User: The target is an HTH marR-type domain-containing protein from Alcaligenaceae.

Target sequence: MSSKRRPFFYIHQLEQLVRLQLESTLNPLGITAGQYMILSLISRHEPISSAELSRLVKITAQSMGEFIKYLERKDWILRREDPGNKRVLLIETTVAGRVLLRQCEQEVDNLEKEFFKSVSAQEMTLLEGILKKLSAGQH

Starting nanobody, numbered sequentially: EVQLVESGGGVVQPGGSLRLSCVASRITSIMQIAAWYRQTPGNQRDWLATIAVKGLTGYADSVKGRFTVSRDNAKNTVYLQMNSLRPEDTALYYCRDQVNEYWGQGTLVTVSS

A model of the two together, with the target as the first chain:
Amino acid sequence: MSSKRRPFFYIHQLEQLVRLQLESTLNPLGITAGQYMILSLISRHEPISSAELSRLVKITAQSMGEFIKYLERKDWILRREDPGNKRVLLIETTVAGRVLLRQCEQEVDNLEKEFFKSVSAQEMTLLEGILKKLSAGQH
Amino acid sequence: EVQLVESGGGVVQPGGSLRLSCVASRITSIMQIAAWYRQTPGNQRDWLATIAVKGLTGYADSVKGRFTVSRDNAKNTVYLQMNSLRPEDTALYYCRDQVNEYWGQGTLVTVSS
């Protein structure tokens, strides 16, 4: 009578649910969950090259190029030559991009509050620790 | 079809003020991310200010402290209050819906004595 589902099945189901909720929350703002994650990473690491950004995120150079092109067309990022090395193009957020990013972060904070409302603070601390341990172990 | 209609441009002396308005000409959902740009002859449009649906704002350095973007969501209208105007603020001013990428036709602001 006891059946225990594999942890990978729970991870897969939760990832699908989180993705769906992020997309429905972010799409009205004109940004996908993937684009939001890339914009957030640019904001944290700016100025950053496209090559460095691709290494931080495990996606293809082609997919990274598509994210960058979209964000640039919206005036949410800019690219400029590195003053010390004209062969390198550095990516930075614009002021407009930071306004959008803060709006996205407010919506995601509200989403996370609701999503985790049944999870205690102690459980969240344990979960964060487990997720960090798993992420660090994957090199 | 959605069209953005700017109004409020005109001729004003240096140090004066103007308020620009931008409204959709047809029934649409509220603009989620709106922006103001301006353009002088022979140049690209310069971004000035952005406002999100819940009121977060950001400004270009060239106008910070002099221009204020605001919105009235009940009227689906976005405003640009321009104070301490200078001759270099003379330009065609555009409203943009940054989410759906619609542009208005522009409203002319001329600052001269």

Model: All structures and binding outcomes here are computed predictions, not laboratory measurements.

User: Would the E101D variant bind the target better or worse than the starting design, our reference?

Model: Better, by prediction, so it becomes the reference. In CDR3, Glu101 forms salt bridges with target Arg73 and Lys74, while Asp101 bridges to and rests against Lys74 alone. The shorter acid may fit more comfortably, though the contacts do not explain the gain.

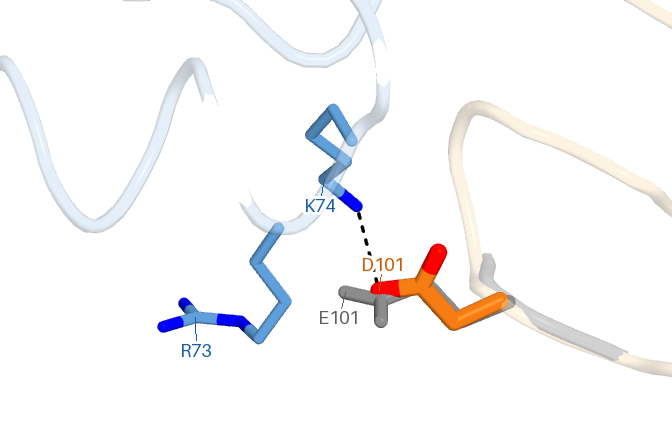
E101D beside target Arg73 and Lys74, with the old side chain gray, the new one orange and target residues blue. In every panel, a dashed line is a polar contact in that particular model; the text goes by what most predictions agree on, which may be fewer bonds.

User: Would swapping the reference for the T50M variant improve our hit?

Model: No, a large predicted setback. Thr50 in CDR2 lies against target Ala96 and Val99, and with methionine no reliable binding arrangement emerges. The longer side chain may be hard to accommodate in this background.

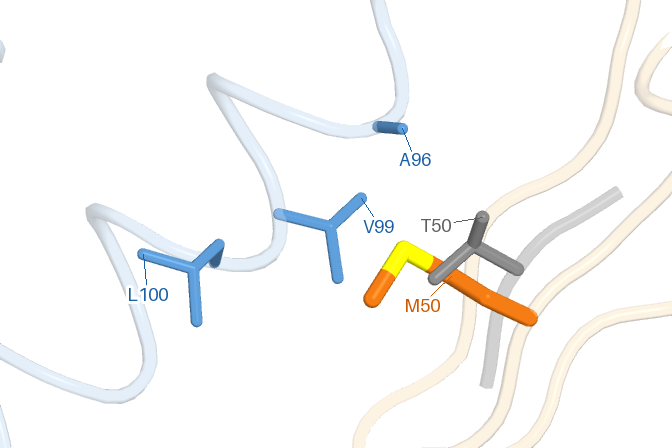
T50M laid onto the reference pose, near target Ala96, Val99 and Leu100.

User: Which direction does affinity move with T57I+V99T+N100Q+D101E?

Model: Downward, in the prediction. Binder position 57 loses its backbone hydrogen bond to target Arg102. In CDR3, Thr99 keeps target Leu29 but loses Gly30, and Gln100 gives up a faint contact with target Lys74. Glu101 retains the salt bridge but undoes the earlier helpful replacement. The blame cannot be assigned to just one.

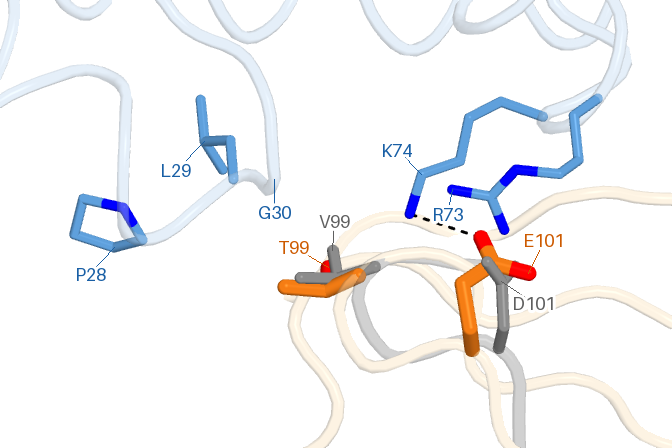
V99T and D101E near target Pro28, Leu29, Gly30, Arg73 and Lys74.

User: Would the A52S variant bind better or worse than the reference?

Model: Neither; predicted binding is about the same. Ala52 in CDR2 already touches target Gln103. Serine adds a hydrogen bond to it, and binder Lys54 settles against it too. The new bond may only repay the cost of taking the hydroxyl out of water. The reference keeps alanine.

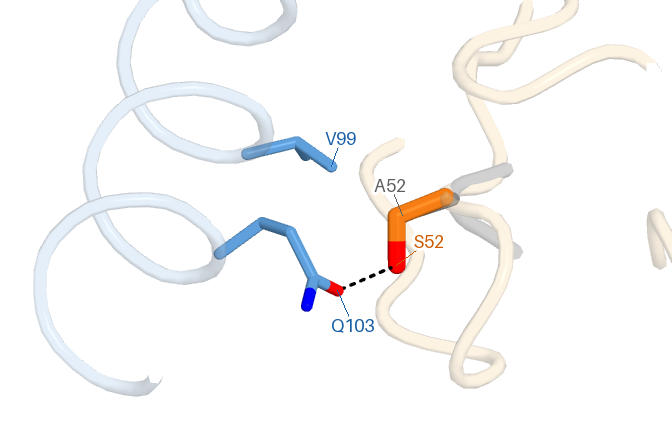
A52S beside target Val99 and Gln103.

User: Would switching to Q32N+A52T improve our hit?

Model: Yes, a predicted improvement, and both replacements carry forward. In CDR1, Gln32 only grazes target Pro28 and Leu29, whereas Asn32 hydrogen-bonds to the Pro28 backbone. Binder Thr52 hydrogen-bonds to target Gln103, as serine does, while carrying an extra methyl group. Binder Lys54 and Val99 gain packing against target Gln103 and Pro28, respectively, although binder Thr50 loosens its contacts. Either replacement, or both, could supply the gain.

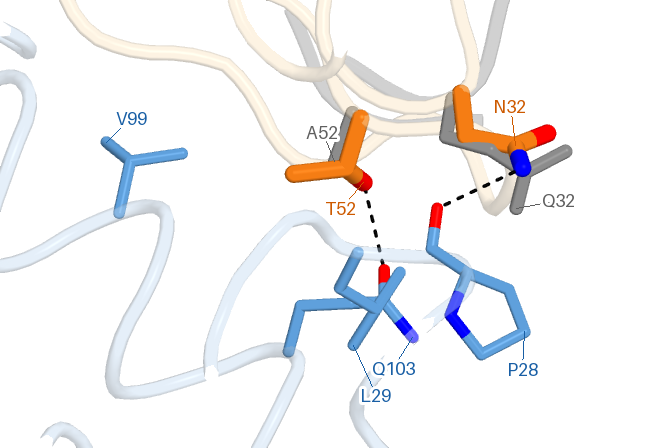
Q32N and A52T with target Pro28, Leu29, Val99 and Gln103.

User: Which way does affinity move with T57S?

Model: Sharply downward, by prediction, with no dependable pose. Thr57 in CDR2 only brushes target Val99, so direct contacts do not explain it. The threonine's branched side chain may help hold the nanobody's local shape.

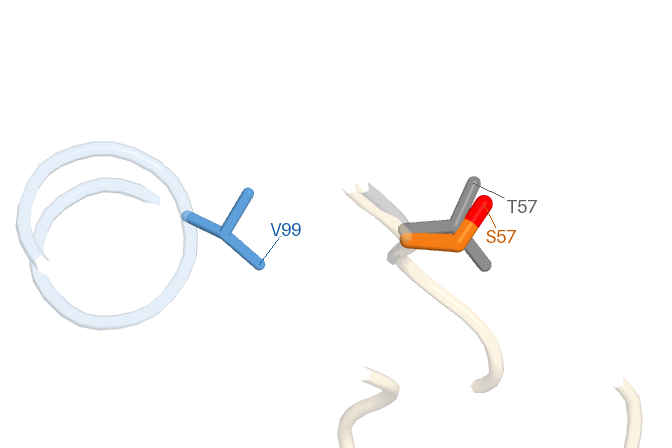
T57S laid onto the reference pose, near target Val99.

User: Would the N100Q variant bind better or worse?

Model: Far worse than the reference, as modelled. Asn100 in CDR3 hardly reaches target Lys74, yet lengthening it by one carbon leaves the complex without a trustworthy pose. So faint a contact cannot explain this; an effect on loop shape is possible.

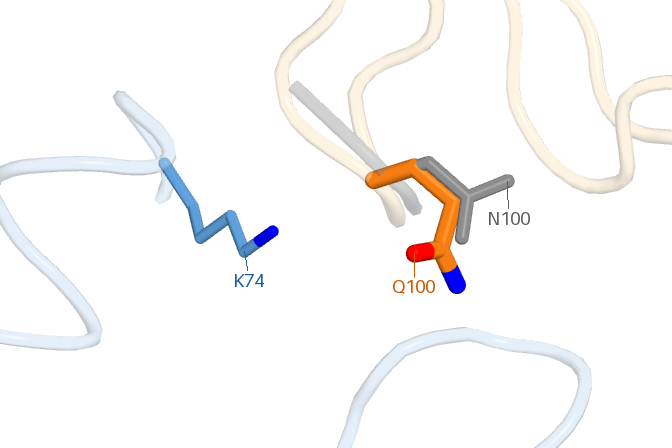
N100Q laid onto the reference pose, near target Lys74.

User: Would swapping the reference for I33V+T50M+V53Y+Q98A improve our hit?

Model: Yes, a computed improvement, making this the new reference. In CDR2, Val53 scarcely reaches target Leu29 and Gln103, but the larger Tyr53 lies against both and hydrogen-bonds to target Glu107. Binder Met50 restores packing with target Ala96 and Val99, and binder Val33 keeps target Leu29 and Leu100. Binder Ala98 loses glutamine's side-chain hydrogen bond to target Lys74 but keeps the one from its own backbone.

Tyrosine is a plausible contributor, though nothing isolates it. T50M, so harmful alone earlier, is accommodated here, which suggests that its effect depends on the surrounding residues.

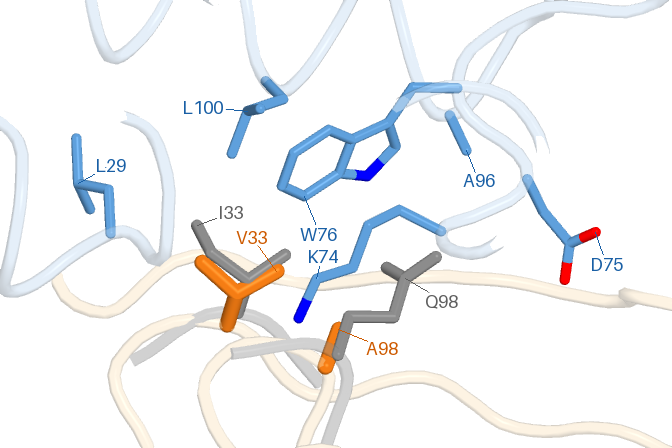
I33V and Q98A near target Leu29, Lys74, Asp75 and Leu100.

User: Which direction does affinity move with V99E?

Model: Steeply downward, in the prediction. Like valine, binder Glu99 sits against target Pro28, Leu29 and Gly30 and makes a backbone hydrogen bond to target Lys74, but binder Tyr53 loses its packing with target Gln103. Pressing a charge against a largely nonpolar patch is probably costly even when the local contacts persist.

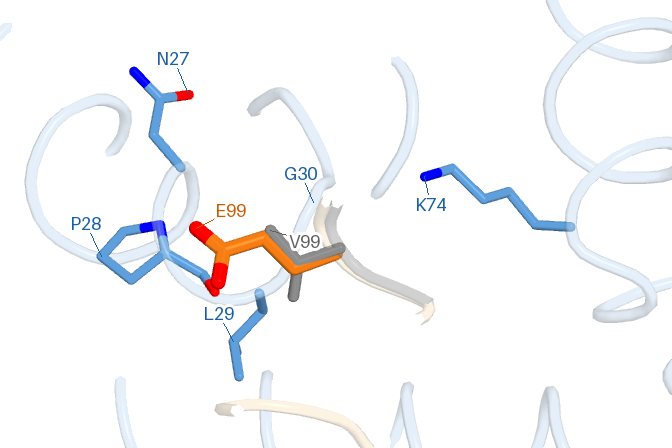
V99E beside target Asn27, Pro28, Leu29, Gly30 and Lys74.

User: Would M50K+T52S bind better or worse than the reference?

Model: Far worse, by prediction, and no convincing complex forms. Lysine brings a charge to where binder Met50 meets nonpolar target Ala96 and Val99, while serine removes a methyl group beside target Gln103. Lysine is the likelier culprit, since serine is tolerated in an earlier background.

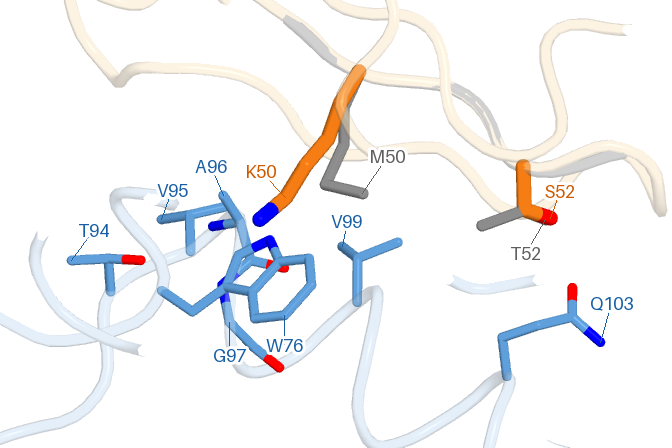
M50K and T52S laid onto the reference pose, near target Val95, Ala96, Val99 and Gln103.

User: Would switching to N32L improve our hit?

Model: No, a predicted setback. Leucine touches target Pro28 but cannot reproduce asparagine's hydrogen bond to its backbone. Binder Val33 also loses target Leu29, and binder Val99 loses target Pro28 and Gly30, so that bond may help seat the neighboring residues.

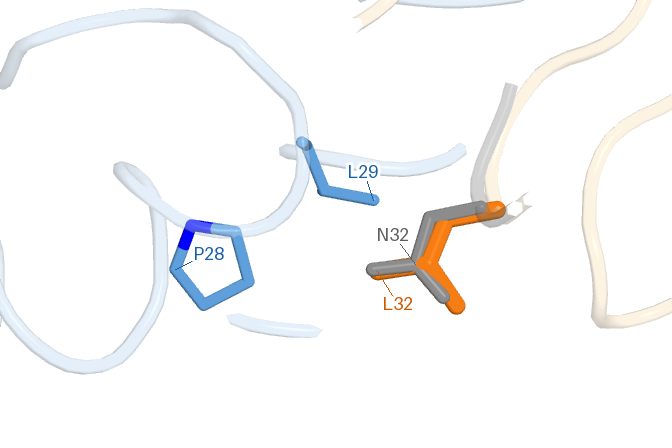
N32L beside target Pro28 and Leu29.

User: Where does affinity go with I30K+M50T+T52L+L56I?

Model: Far downward, as computed. Binder position 30 makes no lasting contact either way, but CDR2 loses a great deal. Its Thr50 only skims target Ala96 and Val99, its Leu52 reaches target Val99 but forfeits the hydrogen bond to Gln103, and its Ile56 loses target Arg102. Binder Tyr53 also parts from target Leu29, Gln103 and Glu107, perhaps displaced by the bulky leucine next door.

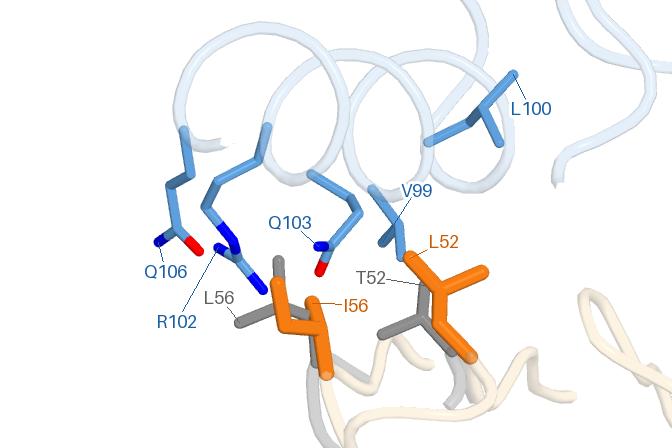
T52L and L56I near target Val99, Arg102 and Gln103.

User: Would the S29K variant bind better or worse?

Model: Neither; it is expected to bind about the same, and the reference stands. Neither serine nor lysine at this CDR1 position holds a contact with the target, so the added charge probably stays in water.

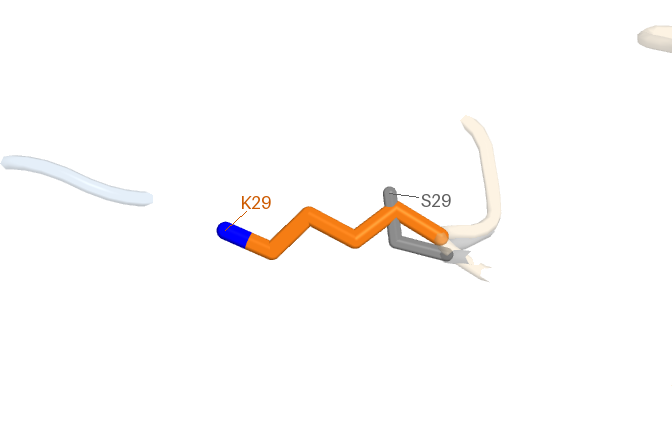
S29K, with no target residue close enough to be drawn.

User: Would swapping the reference for R96W improve our hit?

Model: No, it is a lateral change in the prediction and is not kept. Arg96 in CDR3 forms a salt bridge with target Asp75 and a hydrogen bond to the target's Arg73 backbone. Tryptophan instead leans on target Lys74, while binder Val99 and Asp101 lose their bonds to that lysine. Its broad ring may offset the lost polar contacts through packing.

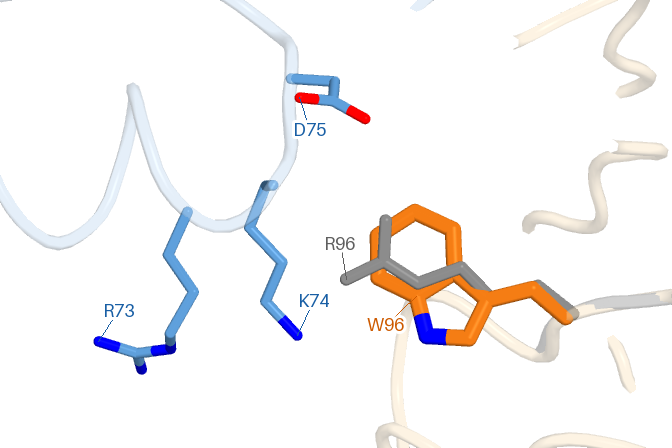
R96W beside target Arg73, Lys74 and Asp75.

User: Which direction does affinity move with M50T+D101E?

Model: Sharply downward, by prediction. Binder Thr50 keeps target Val99 but loses Ala96. Binder Glu101 preserves the salt bridges to target Arg73 and Lys74, yet binder Arg96 loses its hydrogen bond to the Arg73 backbone. Reduced packing and an overlong acid may both contribute.

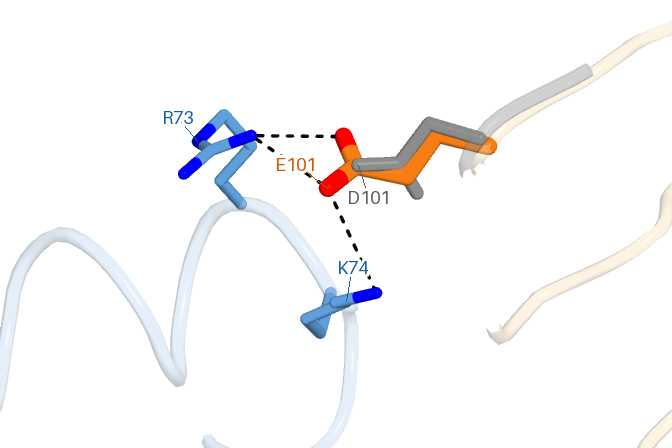
D101E beside target Arg73 and Lys74.

User: Would V33I+Y59R bind better or worse?

Model: Worse than the reference, as modelled. Binder position 33 still meets target Leu29 and Leu100, and binder position 59 only grazes target Val95 with either side chain. The contacts do not reveal whether added bulk or added charge is responsible.

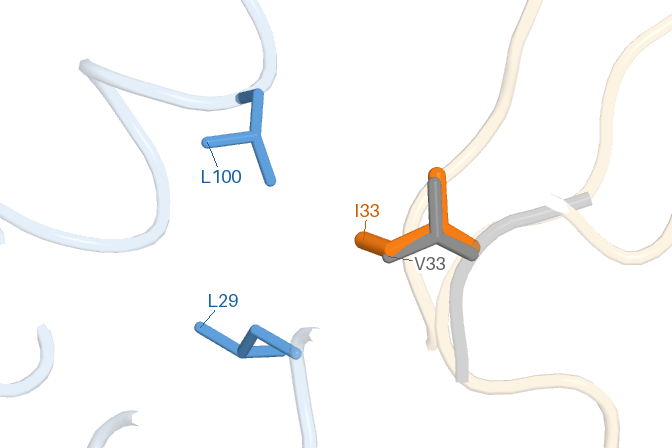
V33I beside target Leu29 and Leu100.

User: Would switching to V33I+M50Y+Y53H+V99H improve our hit?

Model: No, a large predicted setback, with no reliable pose from which to read new contacts. Binder positions 33, 50 and 99 all meet nonpolar target surfaces in the reference, and bulkier side chains may crowd them. Binder His53 may also fall short of target Glu107. These effects cannot be separated.

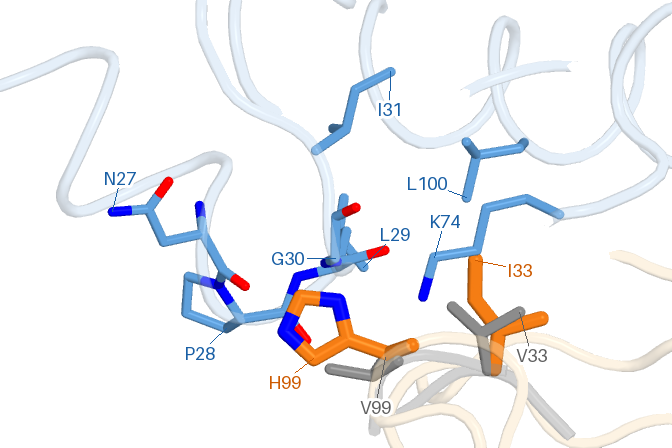
V33I and V99H laid onto the reference pose, near target Pro28, Leu29, Gly30, Lys74 and Leu100.

User: Which design is best overall?

Model: The one carrying Q32N+I33V+T50M+A52T+V53Y+Q98A+E101D. It is predicted to bind far better than the start, with a confidently modelled interface.

Its sequence: EVQLVESGGGVVQPGGSLRLSCVASRITSIMNVAAWYRQTPGNQRDWLAMITYKGLTGYADSVKGRFTVSRDNAKNTVYLQMNSLRPEDTALYYCRDAVNDYWGQGTLVTVSS

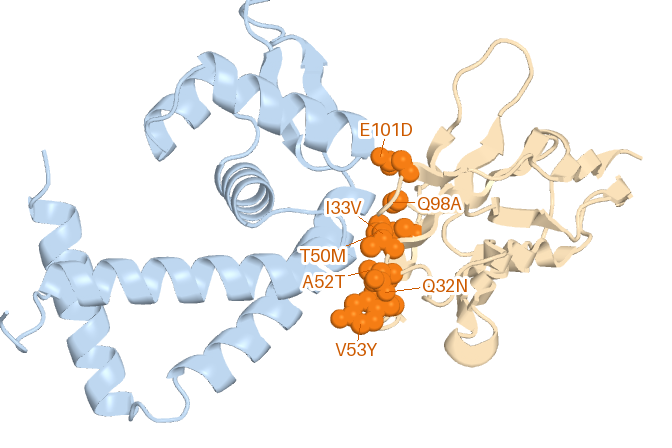
The final complex, with the target pale blue, the binder pale orange and side chains that differ from the start as orange spheres.

User: What does this target want from a binder?

Model: The predictions favor nonpolar packing bordered by well-placed polar groups. Compact valines at binder positions 33 and 99 cover target Pro28, Leu29, Gly30 and Leu100. Framework Trp47 and, in this background, binder Met50 cover target Val95, Ala96 and Val99. Around target Gln103, the favored CDR2 has a small hydroxyl-bearing Thr52, packing from Lys54 and Leu56, and an aromatic Tyr53 that reaches target Glu107.

They also favor binder Asn32 bonding to the target's Pro28 backbone, the short acid Asp101 facing target Arg73 and Lys74, and backbone bonds from binder positions 98 and 99 to that lysine. Binder Tyr37 and Arg96 engage target Asp75, although tryptophan serves about as well at 96.

They argue against an acid at binder position 99, leucine at 32 and, less certainly, a charge at 50 or bulk at 52. Binder Thr57 and Asn100 are best left alone: despite their slight contacts, even conservative replacements there sharply weaken predicted binding.